# Binding the edge strand and proline loop of a TonB C-terminal domain

The target is a TonB C-terminal domain-containing protein from Novosphingobium; TonB proteins pass energy from the inner membrane to transporters in the outer membrane. The site poses a mixed problem. A greasy patch of aromatic and aliphatic side chains lies beside a proline-rich loop, and acidic residues sit around both. A binder has to cover the grease, pair with exposed backbone and answer the acids, all at once.

Everything below is computed: a model predicts the structures, and its score for the interface, not a laboratory measurement, decides which design comes out ahead.

Target sequence: MVCRPAGLGLTGTVRLAFRLDETGAPTHAQVVGPSGMAMLDRAALQALRRAAPFPAPPEDMRPGIEDFEVEIRFG

The starting binder is a nanobody, numbered here sequentially along its chain: QVQLVESGGALVQPGGSLRLSCAASGFTLSNKWVRWYRQAPGKEREWVAGMIGSAGLTSYEDSVKGRFTISRDDARNTVYLQMNSLKPEDTAVYYCNVRDRGDYWGQGTQVTVSS

The predicted pose of the binder on its target:
């Protein structure tokens, strides 16, 4: 997932882990690969919320249980 | 119309690697689940890995985490499954699936891990 640079033109990569419920909404989101800059890490969590909802995961992917990951790249 | 064609299945030794390909047509990767399943002889088909195309969200069944990687190449409209550290229990026919109002399946590709 690619985003525009955060404030002051900051760039970096944040890896997030979360679950998706039956509606495709992210829950339990956390940073698992920090960028080294707290502002980018917070911006990545906001970007995940703004991109939601995602297509609902099929039942055999165990909505609400299975872990998902995404890489957010700024810049 | 969606069409999926898997390839890359082979006979490999334990510890080996393979990359499976799923070439798609009539399908956009954005906002759809693209998944790999496998079915061993006498067993039910099980989910292995999935991704949402444009967003790049990924998930893996526990037994393959850290060994398998799902990815895509938009220029080739192809989804890949890179399989490393292969074990005999990975022996199965591997299927590509796209969920778009209904399920679309490829024909499958045979992976055999044996010494």
């Amino acid at each position: 997932m690619v985003c525009r640079p955060a404030g002051l033109g900051l760039t970096g990569t944040v890896r997030l882990a979360f679950r998706l419920d039956e509606t495709g909404a992210p829950t339990h989101a956390q940073v698992v690969g920090p960028s080294g800059m707290a502002m980018l890490d917070r911006a990545a969590l906001q970007a995940l919320r703004r991109a939601a909802p995602f297509p609902a995961p099929p039942e055999d992917m165990r909505p609400g249980i299975e872990d998902f990951e995404v890489e957010i790249r700024f810049g | 119309q969606v069409q999926l064609v898997e390839s890359g299945g082979a006979l490999v030794q334990p510890g080996g690697s393979l990359r499976l390909s799923c070439a798609a047509s009539g399908f956009t990767l954005s906002n759809k689940w693209v998944r790999w399943y496998r079915q061993a002889p006498g067993k039910e088909r099980e989910w292995v890995a999935g991704m949402i195309g444009s967003a790049g969200l990924t998930s893996y069944e526990d037994s393959v985490k850290g060994r398998f990687t799902i990815s895509r190449d938009d220029a080739r409209n192809t989804v890949y499954l890179q399989m490393n550290s292969l074990k005999p229990e990975d022996t199965a026919v591997y299927y590509c699936n796209v969920r778009d109002r209904g399920d679309y399946w490829g024909q499958g590709t045979q992976v055999t891990v044996s010494s």

In the starting model, the binder's Trp33 and Arg35 (CDR1) face the target's proline loop, with Arg35 also in a salt bridge to target Asp60. CDR2 covers target Phe18, Phe54, Phe68 and Val70, and runs along target Glu69.

## CDR2 along the target's edge

The first design pairs Ala55 to Val with Thr58 to Leu, both in CDR2. It comes out behind the starting design, which remains the current lead. Val55 still touches target Phe54 and adds a backbone hydrogen bond with target Met1, while residue 58 keeps its backbone hydrogen bond with target Glu69. The contacts do not explain the deficit.

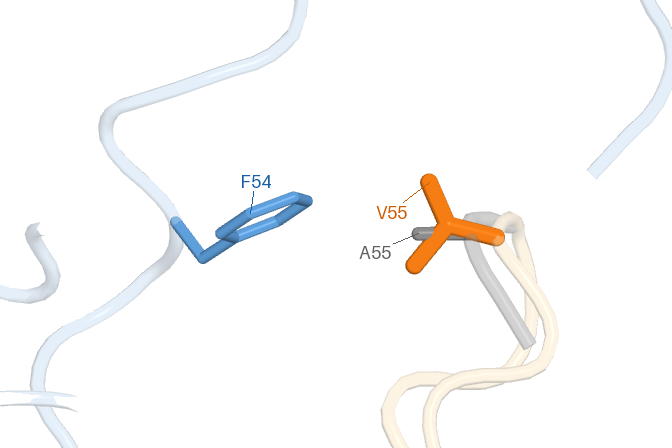
Ala55 to Val beside target Phe54, with the old side chain gray, the new one orange and the target residue blue. Each close-up shows one of several predicted models, with close polar atoms joined by dashes; the text counts only contacts that most of the models share.

The next design combines Ser54 to Pro with Thr58 to Leu. In the prediction it falls far behind, and the lead stands. Ser54 has no steady contact with the target to lose, yet the model can no longer place either substituted residue reliably. Proline restricts the backbone, which may disturb this loop, though the pair does not separate the two effects.

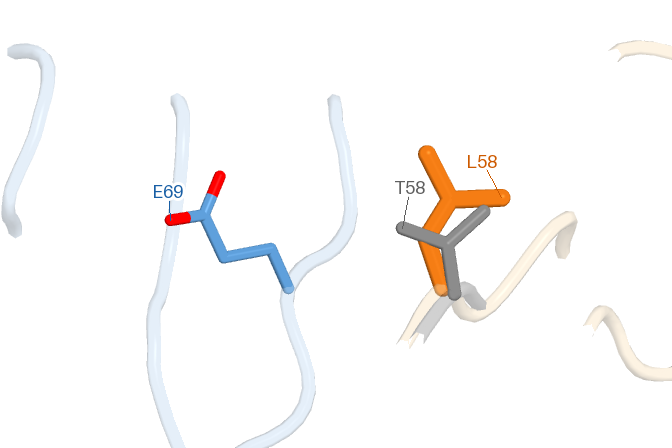
Thr58 to Leu near target Glu69.

Two aromatic substitutions follow: Ala55 to Phe and Leu57 to Phe. This design ranks behind the current lead, which is kept. Both new rings find partners: Phe55 touches target Phe54 and Pro55, and Phe57 extends to target Leu20 and Leu48. Meanwhile the binder's Trp33 loses target Pro55, and its Ile52 loses target Phe54. The added bulk may be crowding those neighbors.

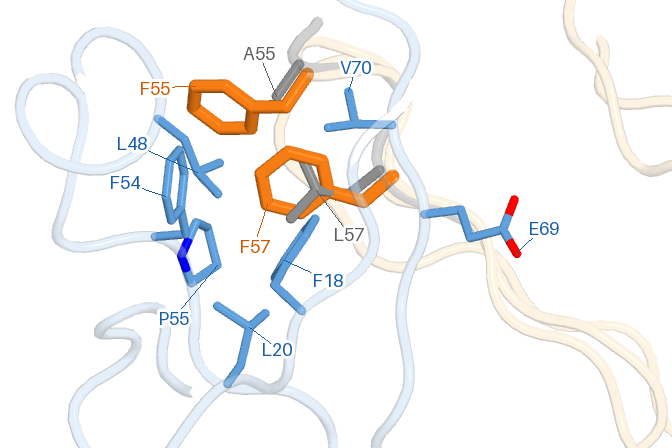
Leu57 to Phe and Ala55 to Phe, with target Phe18, Leu20, Leu48, Phe54, Pro55, Glu69 and Val70.

Thr58 to Asn and Ser59 to Asn come next, as a pair. The result is far behind, so nothing is carried forward. In the lead, Ser59 lies against target Phe68 and its side chain hydrogen-bonds to the backbone of target Asp67; Thr58 pairs through its backbone with target Glu69. With both asparagines the model gives no dependable placement for either residue. Asparagine is larger than serine, and may fit less well at 59.

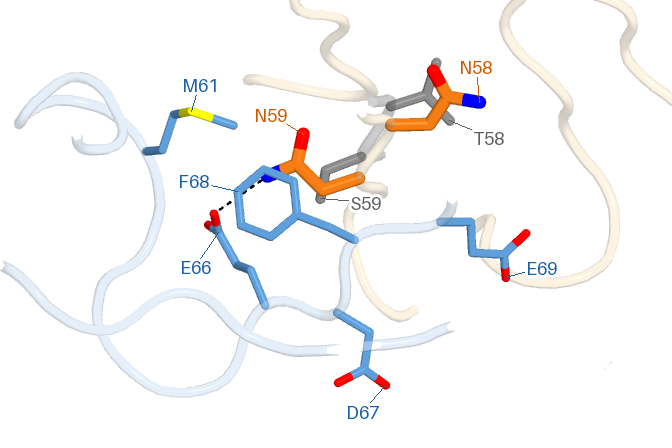
Ser59 to Asn and Thr58 to Asn, with target Met61, Glu66, Asp67, Phe68 and Glu69.

Another design joins Leu29 to Phe in CDR1 with Gly56 to Ser in CDR2. It trails the lead in the prediction and is set aside. Residue 29 has no steady target contact before or after. Ser56 makes only marginal contacts, now reaching target Met1 and Glu71 as well as Glu69 and Val70. The binder's Ile52 and Ala55 both lose target Phe54, a plausible cost that cannot be assigned to either substitution.

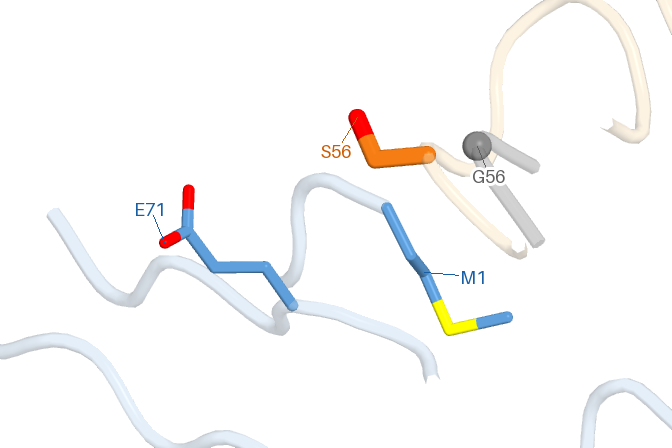
Gly56 to Ser near target Met1 and Glu71.

## CDR1 and the acidic residue Asp60

Attention moves to CDR1 with Asn31 to Glu and Arg35 to Lys. The outcome is far behind, and the lead is unchanged. Asn31 only grazes target Pro55, whereas Arg35 lies against target Pro58 and Met61 and forms the salt bridge with target Asp60. The model no longer positions either residue with confidence. Lysine keeps the positive charge but lacks arginine's broad, flat end group, which may matter where one side chain serves both the acid and its greasy neighbors.

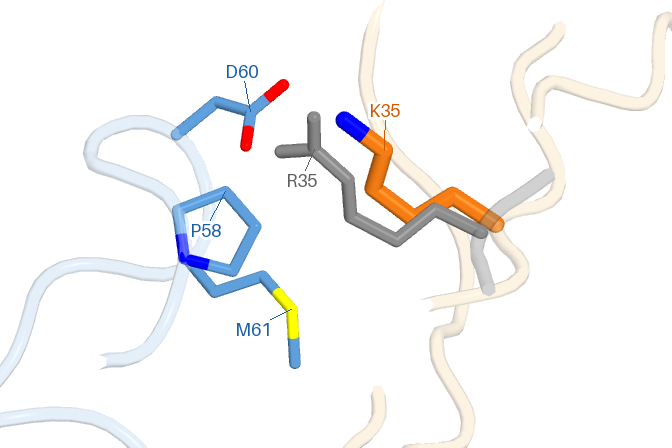
Arg35 to Lys, with target Pro58, Asp60 and Met61.

## CDR2 against the greasy patch

Ala55 to Val returns, this time with Leu57 to Ile. This design comes out ahead and becomes the current lead, with both substitutions carried forward. Val55 gains a backbone hydrogen bond with target Met1. Ile57 keeps target Phe18, Phe54 and Val70 and adds Phe68, while the binder's Trp33 gives up target Leu20. The fuller cover over the greasy patch may help, but the two substitutions are not separated.

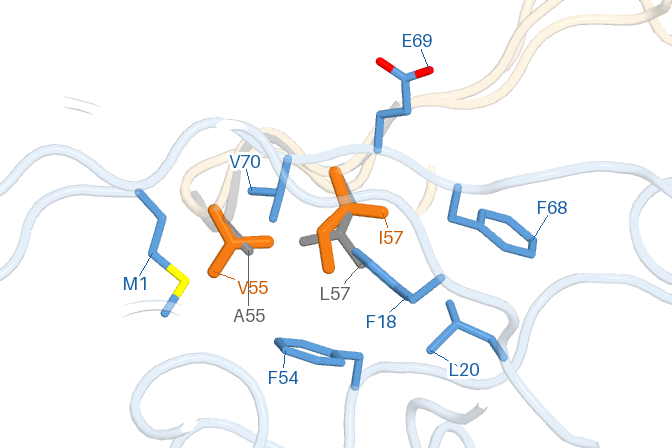
Leu57 to Ile and Ala55 to Val, with target Met1, Phe18, Leu20, Phe54, Phe68, Glu69 and Val70.

On this new background, Ile52 to Leu is combined with Thr58 to Leu. The prediction again puts the design ahead, so it takes over as the current lead with both leucines. Neither residue changes its own listed contacts: Leu52 stays against target Phe54 and Pro55, and Leu58 keeps the backbone hydrogen bond with target Glu69. The visible gain is at the binder's Trp33, which now meets target Leu20 and Ala56. Leu58 also appeared in two designs that ranked behind, so its value seems to depend on its surroundings.

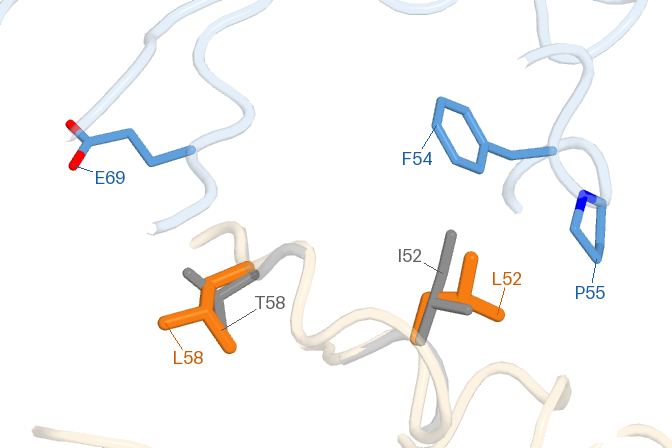
Ile52 to Leu and Thr58 to Leu, with target Phe54, Pro55 and Glu69.

Val55 to Gln and Gly56 to Thr form the next pair. It lands far behind, and the lead holds. Gln55 still touches target Phe54 but loses both the packing and the backbone hydrogen bond with target Met1. Thr56 only skims target Glu69 and Val70, as Gly56 does, and the binder's Trp33 loses target Ala56. A polar side chain at 55 may suit this greasy surface poorly.

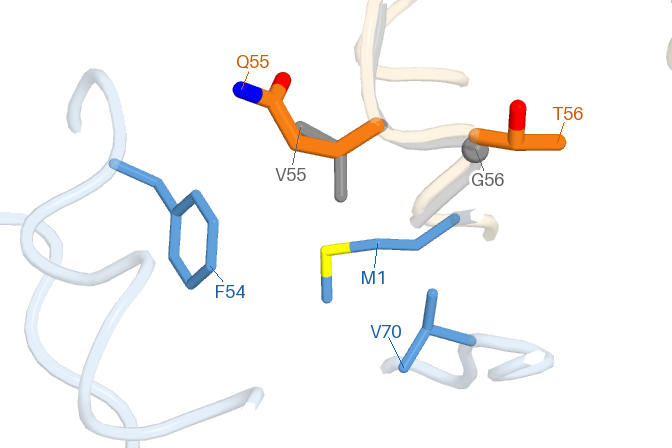
Val55 to Gln and Gly56 to Thr, with target Met1, Phe54 and Val70.

## Trp33 over the proline loop

The binder's Trp33 lies against target Leu20, Pro55, Ala56, Pro57, Pro58, Met61 and Phe68, and its side chain hydrogen-bonds to the backbone of target Pro55 and Ala56. One design changes Trp33 to Phe together with Ser59 to Val. It is far behind in the prediction, leaving the lead in place. The model loses a reliable placement for both residues. Neither new side chain can form a hydrogen bond, so the ones made by Trp33 and Ser59 are no longer available, which probably contributes.

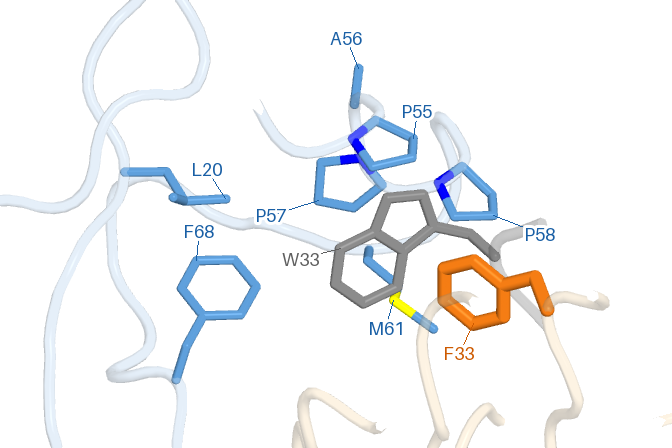
Trp33 to Phe, with target Leu20, Pro55, Ala56, Pro57, Pro58, Met61 and Phe68.

Trp33 to Phe is then paired with Leu52 to Phe. This too ends far behind, and neither substitution is kept. Phe33 retains only target Pro58. Phe52 leaves target Phe54 and Pro55 for Pro57, Met61 and Phe68, and the binder's Arg35 loses its packing against target Pro58 and Met61. A new salt bridge from the binder's Arg99 to target Asp60 does not compensate. Phenylalanine's smaller ring appears unable to cover what tryptophan covers.

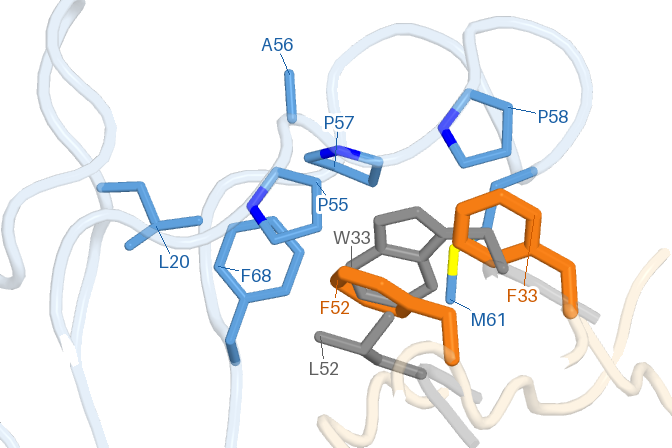
Trp33 to Phe and Leu52 to Phe, with target Leu20, Pro55, Ala56, Pro57, Pro58, Met61 and Phe68.

## Residue 58 and the acid beside it

Val55 to Ile and Leu58 to Asp are tried together. The design comes out behind the current lead, which continues. Ile55 reproduces the contacts of Val55 with target Met1 and Phe54. Asp58 keeps the backbone hydrogen bond with target Glu69 and adds a salt bridge with target Arg15. Despite that gain, a negative charge next to Glu69 may be unfavorable.

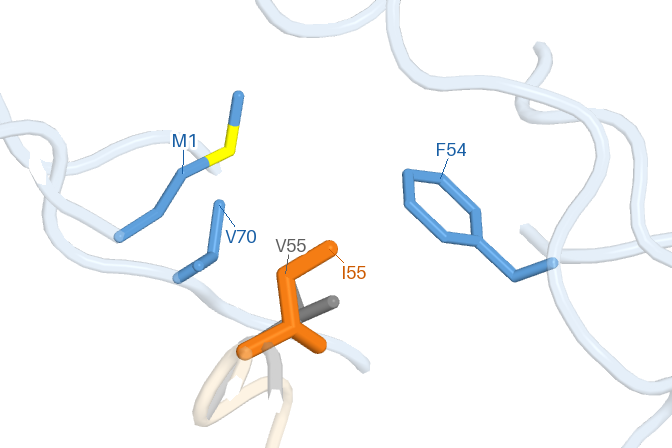
Val55 to Ile, with target Met1, Phe54 and Val70.

## CDR1 paired with residue 57

Arg35 to Trp is joined by Ile57 to Leu. In the prediction this design is behind, and the lead is retained. Trp35 packs against target Pro57, Met61 and Ile65 but cannot form the salt bridge with target Asp60; the binder's Arg99 makes one instead. Leu57 loses target Phe68, and the binder's Trp33 loses target Leu20 and Ala56. Giving up the charge of Arg35 near an acid is a likely cost, even with Arg99 stepping in.

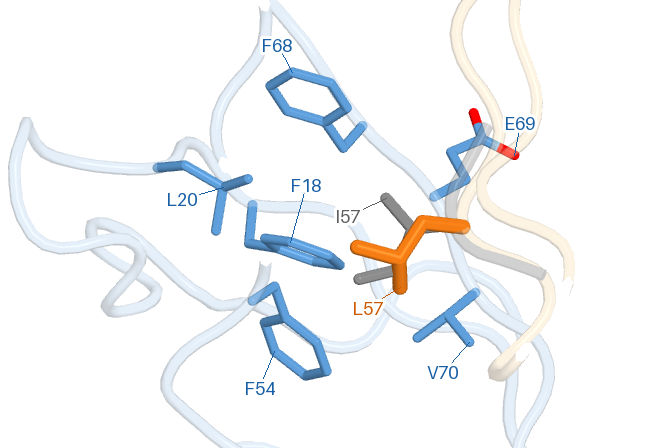
Ile57 to Leu, with target Phe18, Leu20, Phe54, Phe68, Glu69 and Val70.

The same Ile57 to Leu is next combined with Asn31 to Ile. The prediction places it far behind, with no change of lead. Asn31 touches target Pro55 in the lead, but Ile31 has no steady contact. Leu57 again lacks target Phe68, and the binder's Trp33 loses target Pro55 and Ala56. The weaker hold on the proline loop fits the result, without showing which substitution causes it.

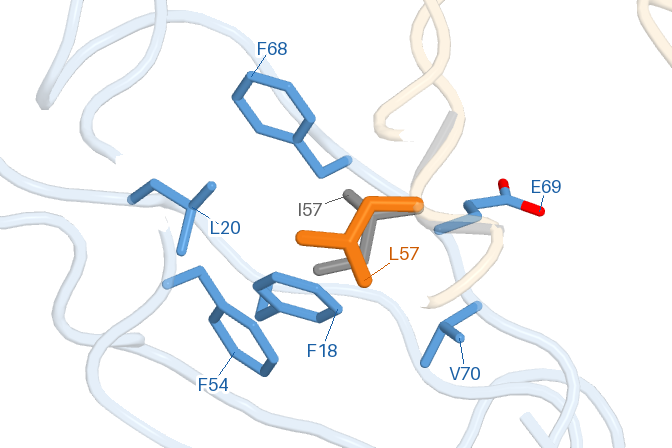
Ile57 to Leu in the design with Asn31 to Ile, with target Phe18, Leu20, Phe54, Phe68, Glu69 and Val70.

## The CDR2 backbone and its side chains

Gly56 to Ala and Leu58 to Glu make up another design. It ranks behind, and the lead remains. Ala56 has the same marginal contacts with target Glu69 and Val70 as glycine. Glu58 forms a salt bridge with target Arg15 and keeps the backbone hydrogen bond with target Glu69. As with Asp58, the like charge beside Glu69 may offset the new salt bridge.

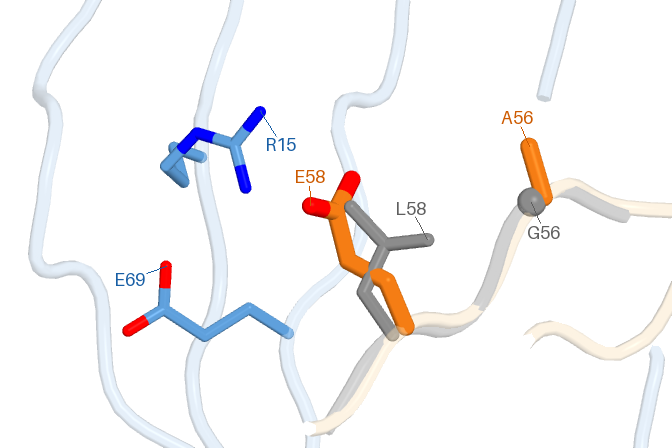
Leu58 to Glu and Gly56 to Ala, with target Arg15 and Glu69.

Gly50 to Pro and Ile57 to Met are introduced together. The design drops far behind, so the lead is untouched. Pro50 gains packing on target Met61, and Met57 picks up target Leu20 but loses Val70. Elsewhere, the binder's Trp33 loses target Pro55 and Ala56, and its Trp47 loses target Met61. Proline's rigidity may shift the surrounding residues, though Met57 could also contribute.

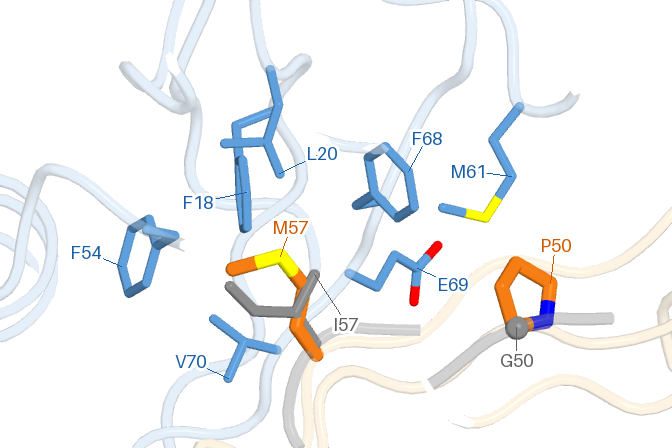
Ile57 to Met and Gly50 to Pro, with target Phe18, Leu20, Phe54, Met61, Phe68, Glu69 and Val70.

Ile57 to Leu is also tested with Leu58 to Gly. This design finishes far behind the lead. Leu57 keeps target Phe18 and Phe68 but loses Phe54 and Val70, and the binder's Trp33 loses target Pro55. Gly58 preserves the backbone hydrogen bond with target Glu69, so that bond alone does not secure a good ranking. The thinner cover over the greasy patch is a reasonable suspect.

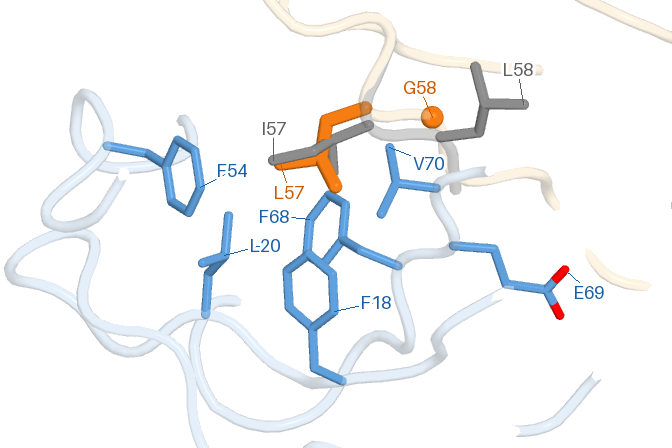
Ile57 to Leu and Leu58 to Gly, with target Phe18, Leu20, Phe54, Phe68, Glu69 and Val70.

## The overall best design

The best design carries Leu52, Val55, Ile57 and Leu58: QVQLVESGGALVQPGGSLRLSCAASGFTLSNKWVRWYRQAPGKEREWVAGMLGSVGILSYEDSVKGRFTISRDDARNTVYLQMNSLKPEDTAVYYCNVRDRGDYWGQGTQVTVSS

It comes out far ahead of the starting design in the prediction, and the model is moderately confident of its interface. Whether it binds in reality is unknown.

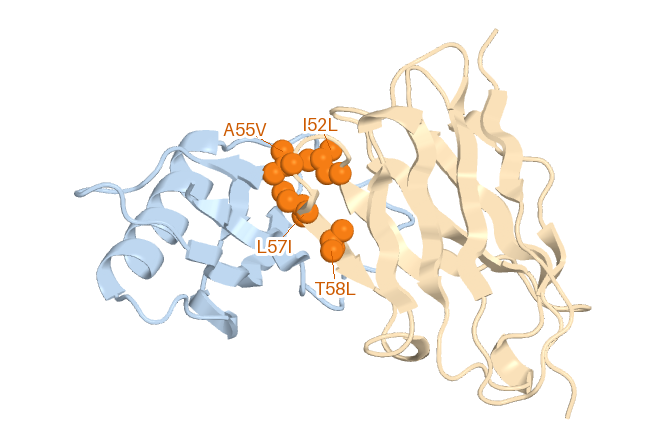
The whole final complex, with the target pale blue, the binder pale orange and the side chains that differ from the start shown as orange spheres.

## What this target wants from a binder

The predictions favor a large aromatic side chain at 33 that can also hydrogen-bond to the proline loop. Tryptophan does this; both designs with phenylalanine there fall far behind, each with a second substitution.

At 35, they favor arginine, which joins a salt bridge with target Asp60 to packing on Pro58 and Met61. Lysine and tryptophan both appear in designs that rank behind, again never alone.

CDR2 needs compact, branched, greasy side chains against target Phe18, Phe54, Phe68 and Val70. Isoleucine at 57 is in the best design, while leucine and methionine fare worse in its place, always with a partner. Valine suits 55 in the best design; phenylalanine and glutamine there accompany losses. Leucine works at 52 and, in the right surroundings, at 58, where acids, asparagine and glycine all appear in designs that trail. Serine at 59 is worth keeping for its hydrogen bond and its contact with target Phe68.

The predictions give reason to avoid proline at 50 or 54, acidic side chains beside target Glu69, and any change that loosens Trp33 from the proline loop. Because substitutions came in pairs, testing them singly would be the most informative next step.